# Reading a nanobody interface on the FtsQ POTRA domain

The starting design is a 122-residue nanobody that the model cannot place on its target with any confidence. That target is the POTRA domain of the cell division protein FtsQ from Corynebacterium glutamicum.

Target sequence: LKVGNIEVTGATRTDPDQVLEVSGIVEGENLFRVDATAAGQNIVELPWVKSVTVNRALPSTITVELTER

Starting nanobody: QVQLQESGGGLVQAGGSLRLSCAASGTISNIDLMGWYRQAPGKEREFVATISRRGITKYADSVKGRFTISRDNAKNTVYLQMNSLKPEDTAVYYCAVRWALRGPPVSVTAYWGQGTQVTVSS

This is the structural model for those sequences.
Amino acid sequence: LKVGNIEVTGATRTDPDQVLEVSGIVEGENLFRVDATAAGQNIVELPWVKSVTVNRALPSTITVELTER
Amino acid sequence: QVQLQESGGGLVQAGGSLRLSCAASGTISNIDLMGWYRQAPGKEREFVATISRRGITKYADSVKGRFTISRDNAKNTVYLQMNSLKPEDTAVYYCAVRWALRGPPVSVTAYWGQGTQVTVSS
Repeated sequence: LKVGNIEVTGATRTDPDQVLEVSGIVEGENLFRVDATAAGQNIVELPWVKSVTVNRALPSTITVELTER
Repeated sequence: QVQLQESGGGLVQAGGSLRLSCAASGTISNIDLMGWYRQAPGKEREFVATISRRGITKYADSVKGRFTISRDNAKNTVYLQMNSLKPEDTAVYYCAVRWALRGPPVSVTAYWGQGTQVTVSS
């Protein structure tokens, strides 16, 4: 299974392109080799991010759900 | 609509170098990620390298130290400098671009080029 899509929710003050950039997640990599914990740790460092959840939604989607301050 | 123009493939001897280029044009304003993937005969398409708009790079383990990805944001063009080529690098190389689609949720999708053949002879 490979990453085919990445969905970001909760990014109103935070630039969703910056979320994607710091996540390190790329399309076409093995879905289960994605380090969701590392991605979340990078995203939560963004200024307006209070919390983030990075999940796999089979068969091919990574979801990034963030809450802003 | 996005149009991808790939170039730079060809035949080269082992140890040699090639530079791939891919220019993206069309009605998109914010290409987030540009990259290269490859598919050898009888194998699945695999990730090779990507570069973000701000220059963050990621490489497959098999090409680290030998390949360098770069991009020119003004031209929406991504490059792959391939050095120290090995017969195992023989594949069709595909350019890919990604951008964010507006809306809740924000999502991304990728467009793929038609591919360019790279053949490395021993």

All structures and binding outcomes here are computed, and none has been tested by experiment. Residues are numbered sequentially along each chain, not by an antibody scheme. Each round edits the parent, the best nanobody so far.

## Round 1

Ala110 lies in the nanobody's CDR3 loop and has no reliable contacts to describe. What does Ala110Gln do?

Prediction: The edit brings a predicted gain and is kept. The nanobody now takes a defined position, with Gln110 against target Glu27. The longer, polar side chain may offer a foothold that alanine cannot.

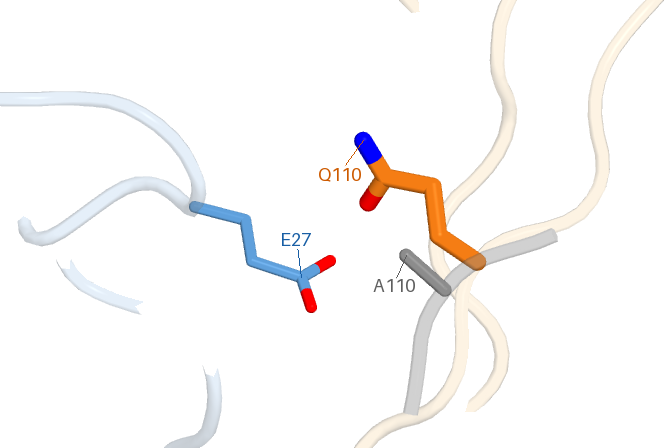
Ala110Gln near target Glu27, with the old side chain gray, the new one orange and target residues blue. Only one of the repeated predictions is pictured each time, with dashes for its possible hydrogen bonds; the text follows the consensus of the predictions, so the two can differ.

## Round 2

Val108 in CDR3 rests against target Ile6 and Leu20. How does Val108Thr fare?

Prediction: It is predicted to bind better and becomes the parent. Thr108 stays against Leu20, pairs backbone to backbone with Ile6, and hydrogen-bonds to the Ile6 backbone and to Glu27. Threonine keeps valine's branched shape while adding a hydroxyl, which probably suits this partly polar site.

Elsewhere, nanobody Arg98 gains a salt bridge to target Glu27, Pro105 shifts from target Glu7 to Thr9, and Arg54 loses a backbone hydrogen bond with target Glu21.

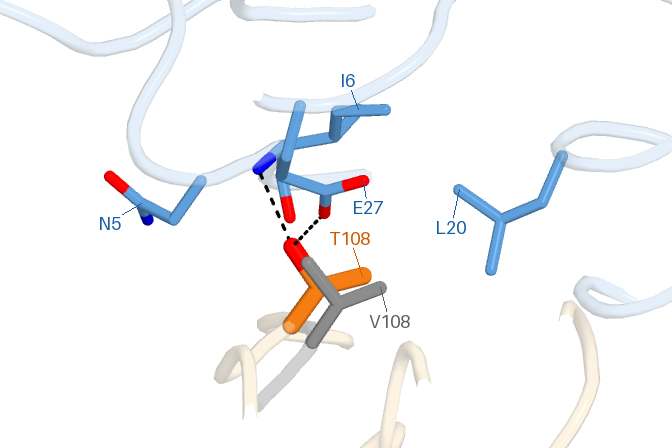
Val108Thr with target Asn5, Ile6, Leu20 and Glu27.

## Round 3

Ser107 in CDR3 hydrogen-bonds to target Asn5. What follows from Ser107Val?

Prediction: The edit is predicted to be harmless but no improvement, so the parent stays. Val107 trades the hydrogen bond for contact with target Glu7, apparently an even exchange.

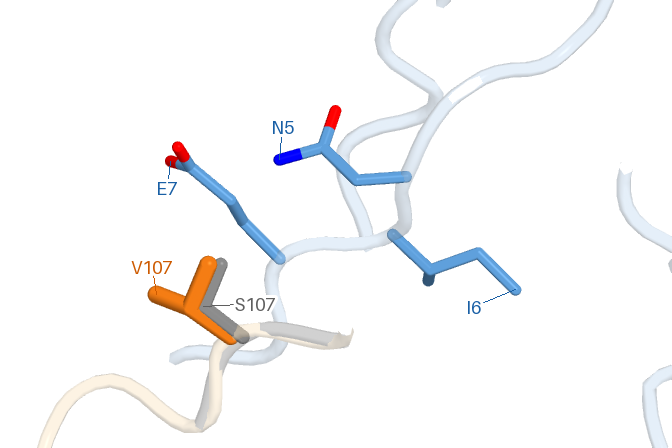
Ser107Val beside target Asn5, Ile6 and Glu7.

## Round 4

Asp32 in CDR1 sits close to target Asp17, another negative charge. What is the effect of Asp32Ile?

Prediction: A large predicted loss rules it out, and the nanobody no longer docks convincingly. Removing the like charge is evidently not enough. A branched, nonpolar side chain may fit poorly beside this acidic helix.

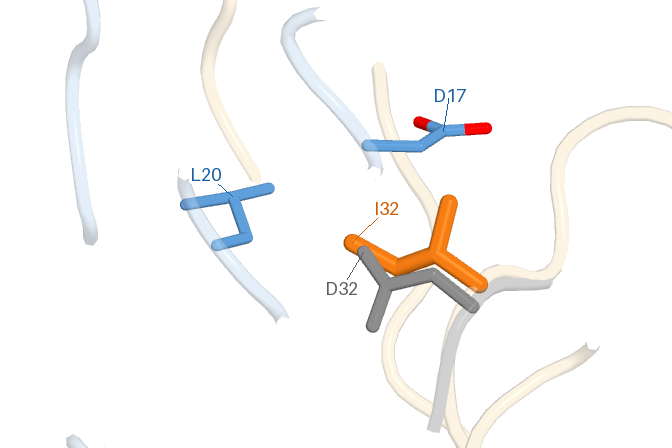
Asp32Ile near target Asp17 and Leu20.

## Round 5

Thr50 in CDR2 only grazes target Val26. Does Thr50Ser matter?

Prediction: Predicted binding is essentially unchanged, and the parent stands. Ser50 brushes Val26 just as lightly, so the missing methyl group probably contributes little.

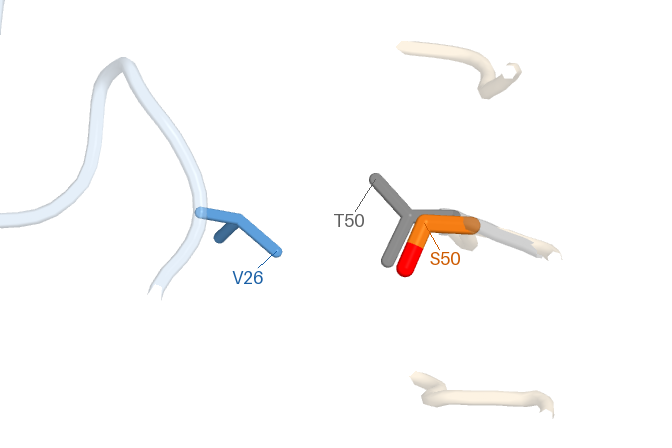
Thr50Ser beside target Val26.

## Round 6

The parent's Ser107 still hydrogen-bonds to target Asn5. How does Ser107Glu compare?

Prediction: By the model, this variant is less likely to bind, and it is dropped. Glu107 lies against target Glu7, bringing two negative charges together. Since valine gives up the same hydrogen bond harmlessly, repulsion is the likelier cause.

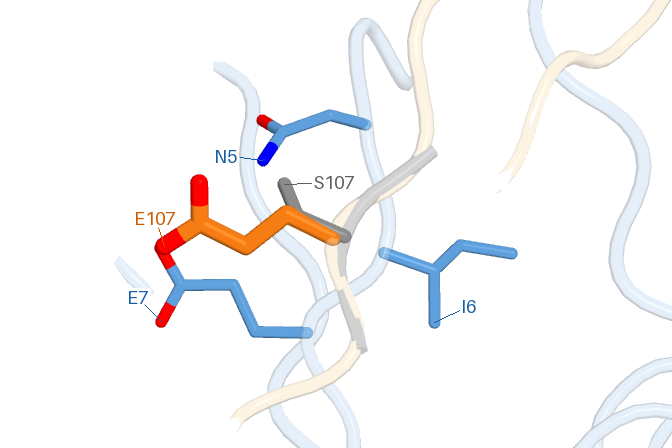
Ser107Glu with target Asn5, Ile6 and Glu7.

## Round 7

Arg98 in CDR3 lies against target Glu27, forms a salt bridge with it, and hydrogen-bonds to the backbones of target Leu20 and Ile25. What happens with Arg98Asp?

Prediction: The variant is predicted to bind far worse and is discarded. No dependable placement remains. Aspartate presumably loses arginine's reach and hydrogen-bond donors while bringing a negative charge toward Glu27.

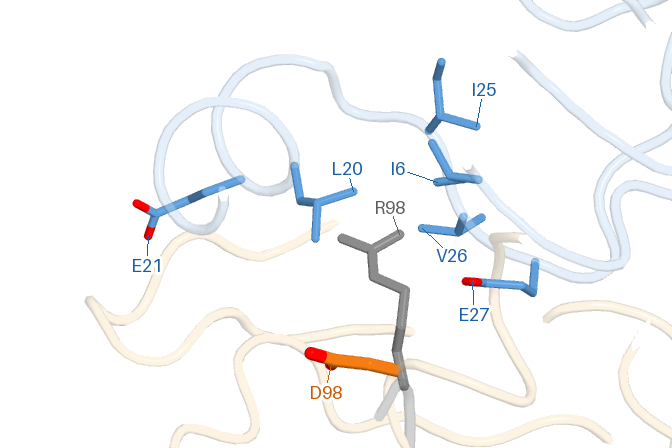
Arg98Asp laid onto the parent's pose, with target Leu20, Ile25 and Glu27.

## Round 8

Arg54 in CDR2 rests on target Glu21 and forms a salt bridge with it. What does Arg54His change?

Prediction: The model sees little difference in binding, so arginine stays. His54 keeps the contact and hydrogen-bonds to Glu21, suggesting that a polar partner suffices here without a full charge.

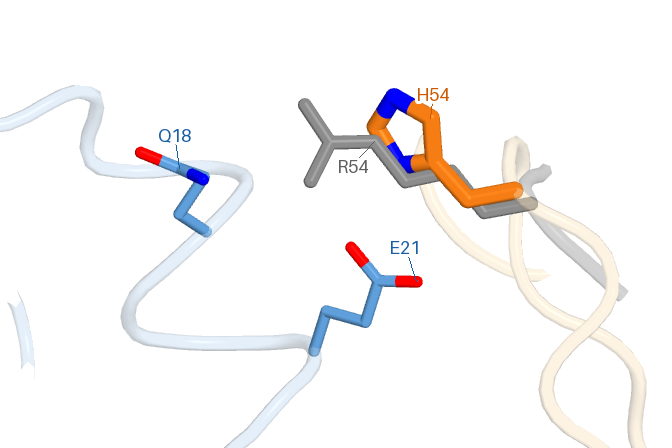
Arg54His near target Gln18 and Glu21.

## Round 9

Nanobody Arg98 links target Glu27 with the Leu20 and Ile25 backbones. How does Arg98Ser fare?

Prediction: It is predicted to be very harmful and is not kept. The docking becomes uncertain even without an added negative charge, which points to the loss of arginine's own interactions.

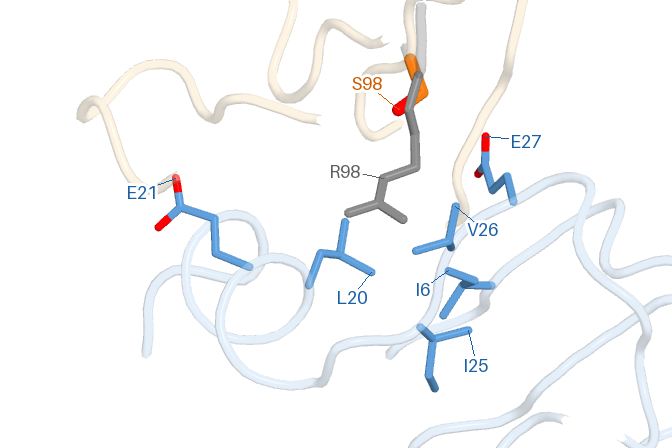
Arg98Ser with target Leu20, Ile25 and Glu27.

## Round 10

Gln110 in CDR3 lies against target Glu27. What comes of Gln110Tyr?

Prediction: The result is a predicted loss, and glutamine remains. Tyr110 also touches Glu27, and nanobody Thr108 even gains hydrogen bonds with target Asn5. These contacts do not explain the decline.

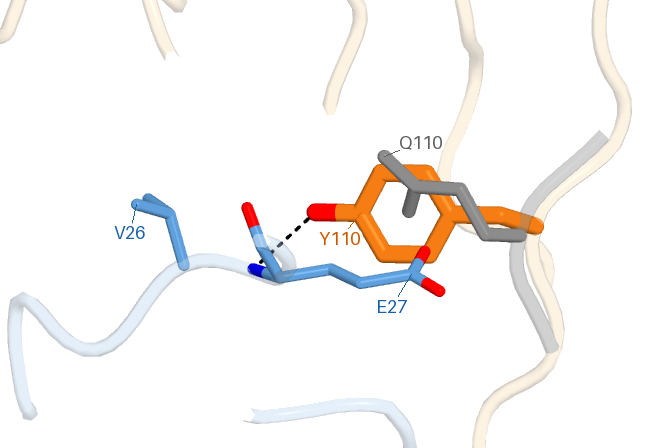
Gln110Tyr beside target Val26 and Glu27.

## Round 11

Nanobody Arg98 donates hydrogen bonds to the target backbone and pairs with target Glu27. What does Arg98Gln do?

Prediction: Binding is far less likely, by the model, and the parent is retained. The variant finds no convincing position. Glutamine can donate hydrogen bonds, but it is shorter and neutral, and probably cannot serve both sites.

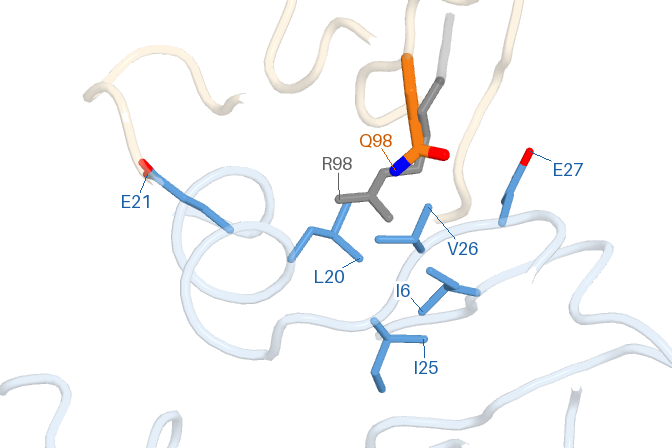
Arg98Gln with target Leu20, Ile25 and Glu27.

## Round 12

Arg102 in CDR3 forms a salt bridge with target Asp17. What is the effect of Arg102Lys?

Prediction: The swap is predicted to be neutral and is not carried forward. Lys102 makes the same salt bridge, so either positive side chain seems to serve.

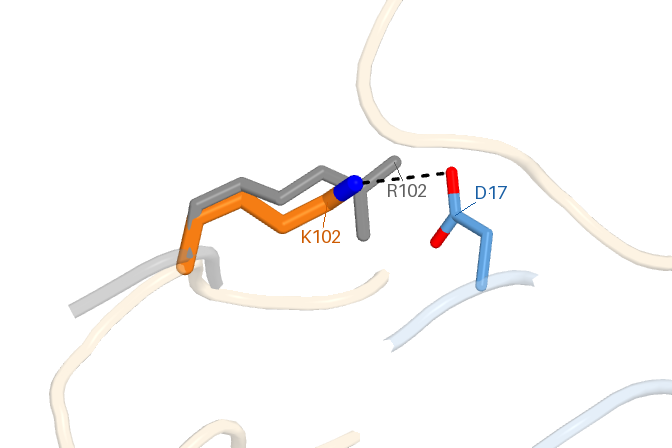
Arg102Lys beside target Asp17.

## Round 13

Besides its salt bridge and backbone bonds, nanobody Arg98 has close contact with target Glu27. How does Arg98Ile compare?

Prediction: A large predicted loss leaves the parent in place. The model cannot seat this variant reliably. Isoleucine offers bulk, but none of the side-chain polar bonds this site appears to need.

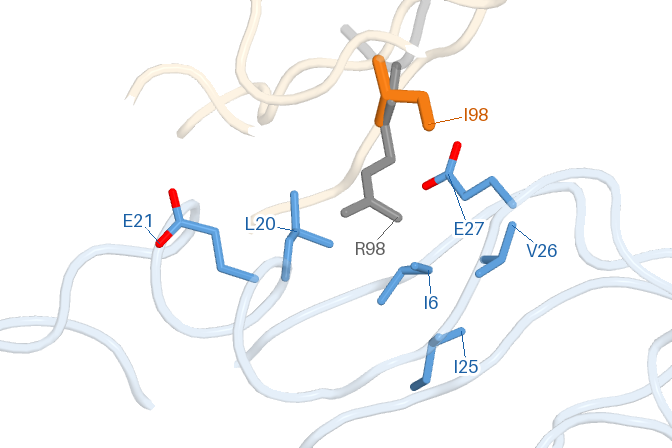
Arg98Ile with target Leu20, Ile25 and Glu27.

## Round 14

Pro105 in CDR3 rests on target Thr9. What follows from Pro105Phe?

Prediction: It is predicted to bind about as well as the parent, which stays. Phe105 touches both Glu7 and Thr9 on the target strand, but the wider contact brings no evident benefit.

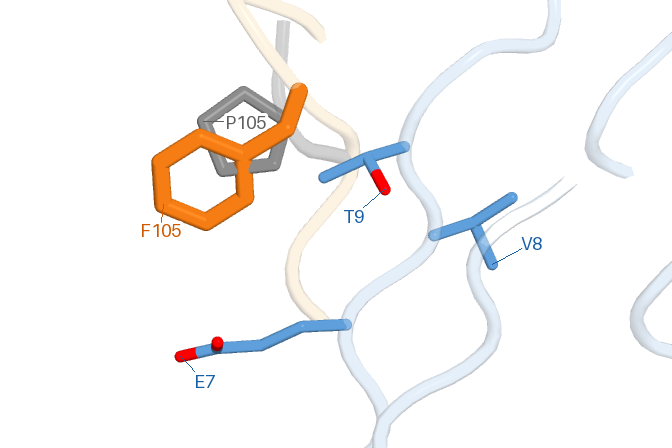
Pro105Phe with target Glu7, Val8 and Thr9.

## Round 15

Nanobody Pro105 still contacts target Thr9. What about Pro105Val?

Prediction: This edit is predicted to be helpful and joins the parent. Val105 touches target Glu7 and Thr9, as phenylalanine does, so the contacts alone do not explain the difference. Valine's preference for extended backbone shapes may help CDR3 lie along the strand.

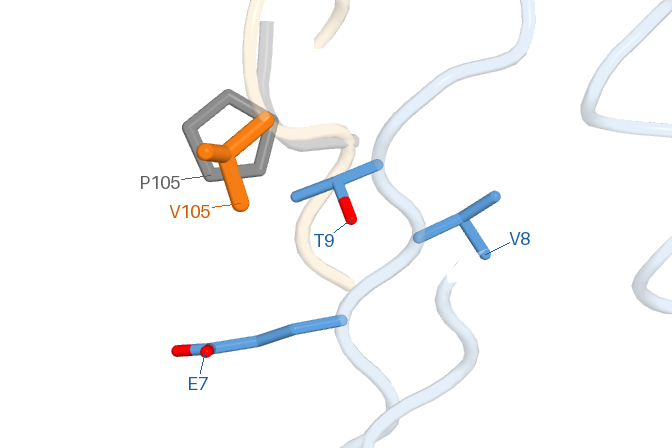
Pro105Val with target Glu7, Val8 and Thr9.

## Round 16

Thr108 in CDR3 hydrogen-bonds with the target's Ile6 backbone and Glu27, and leans on Leu20. What does Thr108Asn do?

Prediction: The variant is predicted to bind much worse and is set aside. Its placement is no longer trustworthy. Asparagine is polar but lacks the branch next to the backbone that valine and threonine share, so shape probably matters alongside hydrogen bonding.

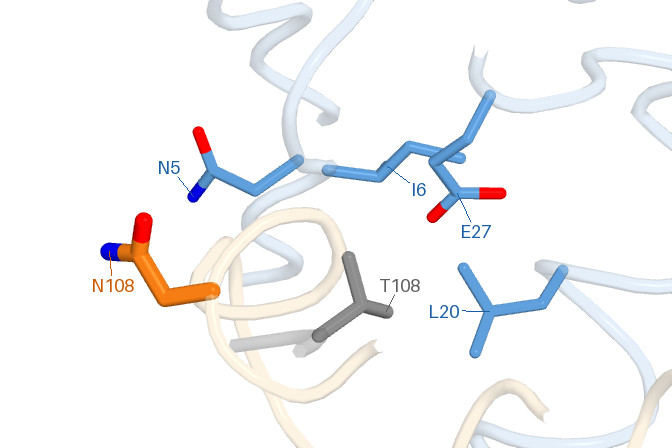
Thr108Asn laid onto the parent's pose, with target Ile6, Leu20 and Glu27.

## Round 17

In the current parent, Arg98 keeps its contact and salt bridge with target Glu27 and a hydrogen bond to the target's Ile25 backbone. How does Arg98His fare?

Prediction: The model makes it far less likely to bind, and arginine stays. No clear docking emerges. Histidine is shorter and usually uncharged, so it probably fails to span these partners, like the other replacements here.

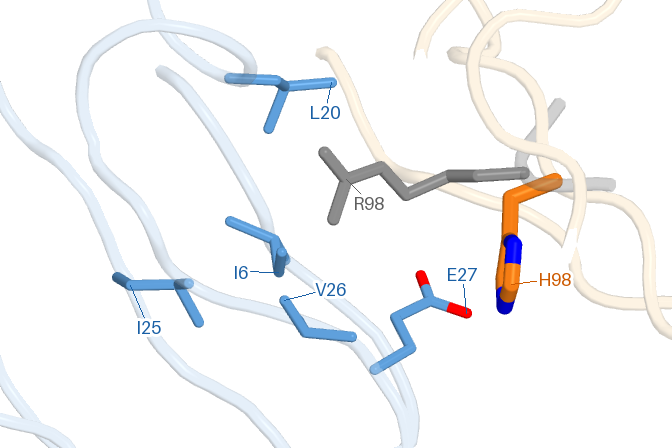
Arg98His with target Ile25, Val26 and Glu27.

## Round 18

Ala100 in CDR3 makes only glancing contact with target Asp17 and Leu20. What is the effect of Ala100Leu?

Prediction: Leucine gives a predicted gain and is carried forward. Leu100 presses against both residues, probably filling space beside the helix that alanine leaves open. Nanobody Ser107 loses its hydrogen bond to target Asn5, again suggesting that this bond is dispensable.

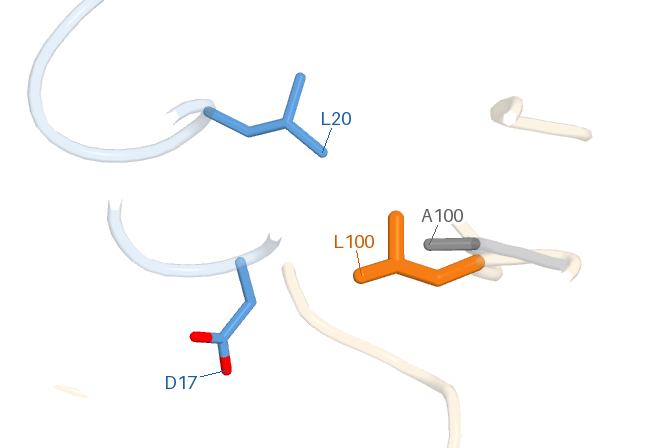
Ala100Leu beside target Asp17 and Leu20.

## Round 19

Asp32 in CDR1 now just brushes target Asp17 and Leu20. What happens with Asp32Asn?

Prediction: It is predicted to bind better and becomes the parent. Asn32 hydrogen-bonds to the Asp17 backbone and rests on Leu20. Unlike isoleucine, it removes the charge while keeping aspartate's shape and adding a donor, which likely explains their opposite outcomes. Elsewhere, nanobody Thr108 packs more closely with target Ile6, while nanobody Leu33 and Thr50 lose contact with target Val26.

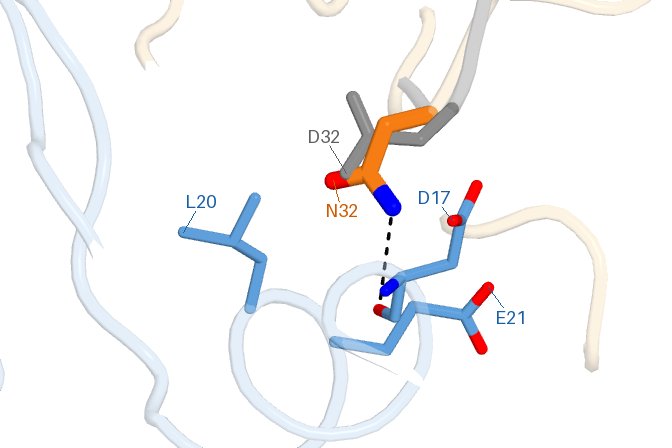
Asp32Asn with target Asp17, Leu20 and Glu21.

## The final design

The best design carries Asp32Asn, Ala100Leu, Pro105Val, Val108Thr and Ala110Gln. It is predicted to bind far better than the start, with a confidently modelled interface.

Final nanobody: QVQLQESGGGLVQAGGSLRLSCAASGTISNINLMGWYRQAPGKEREFVATISRRGITKYADSVKGRFTISRDNAKNTVYLQMNSLKPEDTAVYYCAVRWLLRGPVVSTTQYWGQGTQVTVSS

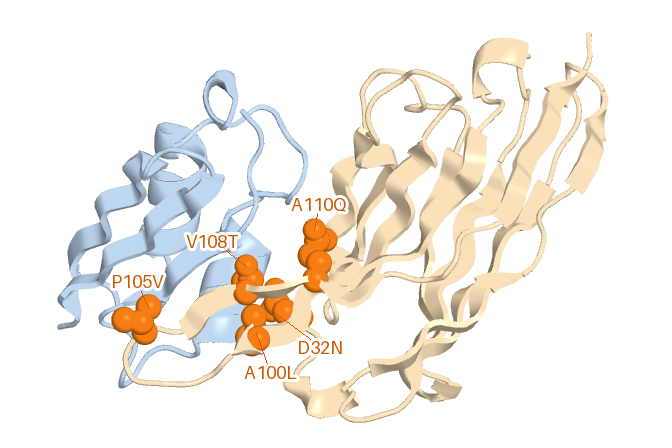
The whole final complex, with the target pale blue, the nanobody pale orange and side chains that differ from the start as orange spheres.

## What this target wants

The predictions favor a CDR3 that runs along the target's strand, with nanobody Val106 and Thr108 pairing to the backbones of target Val8 and Ile6. Valine is the preferred residue tested at nanobody position 105, and position 108 favors threonine's branch and hydroxyl. Around target Glu27, nanobody Arg98 appears essential among the residues tried, and glutamine outperforms alanine and tyrosine at 110.

Along the target's helix, the model favors leucine at nanobody position 100 and neutral, polar asparagine at 32. Arginine or lysine at 102 suits target Asp17, and arginine or histidine at 54 suits target Glu21.

Other modelled contacts go untested by edits. Nanobody Tyr37 meets target Glu27, Phe47 meets target Val26, and Ser52 and Ile56 meet target Glu21. Nanobody Glu44 and Lys58 form salt bridges with target Lys2 and Glu29, respectively.

The predictions argue against negative charge at nanobody positions 32 and 107, isoleucine at 32, asparagine at 108, and shorter substitutes for Arg98.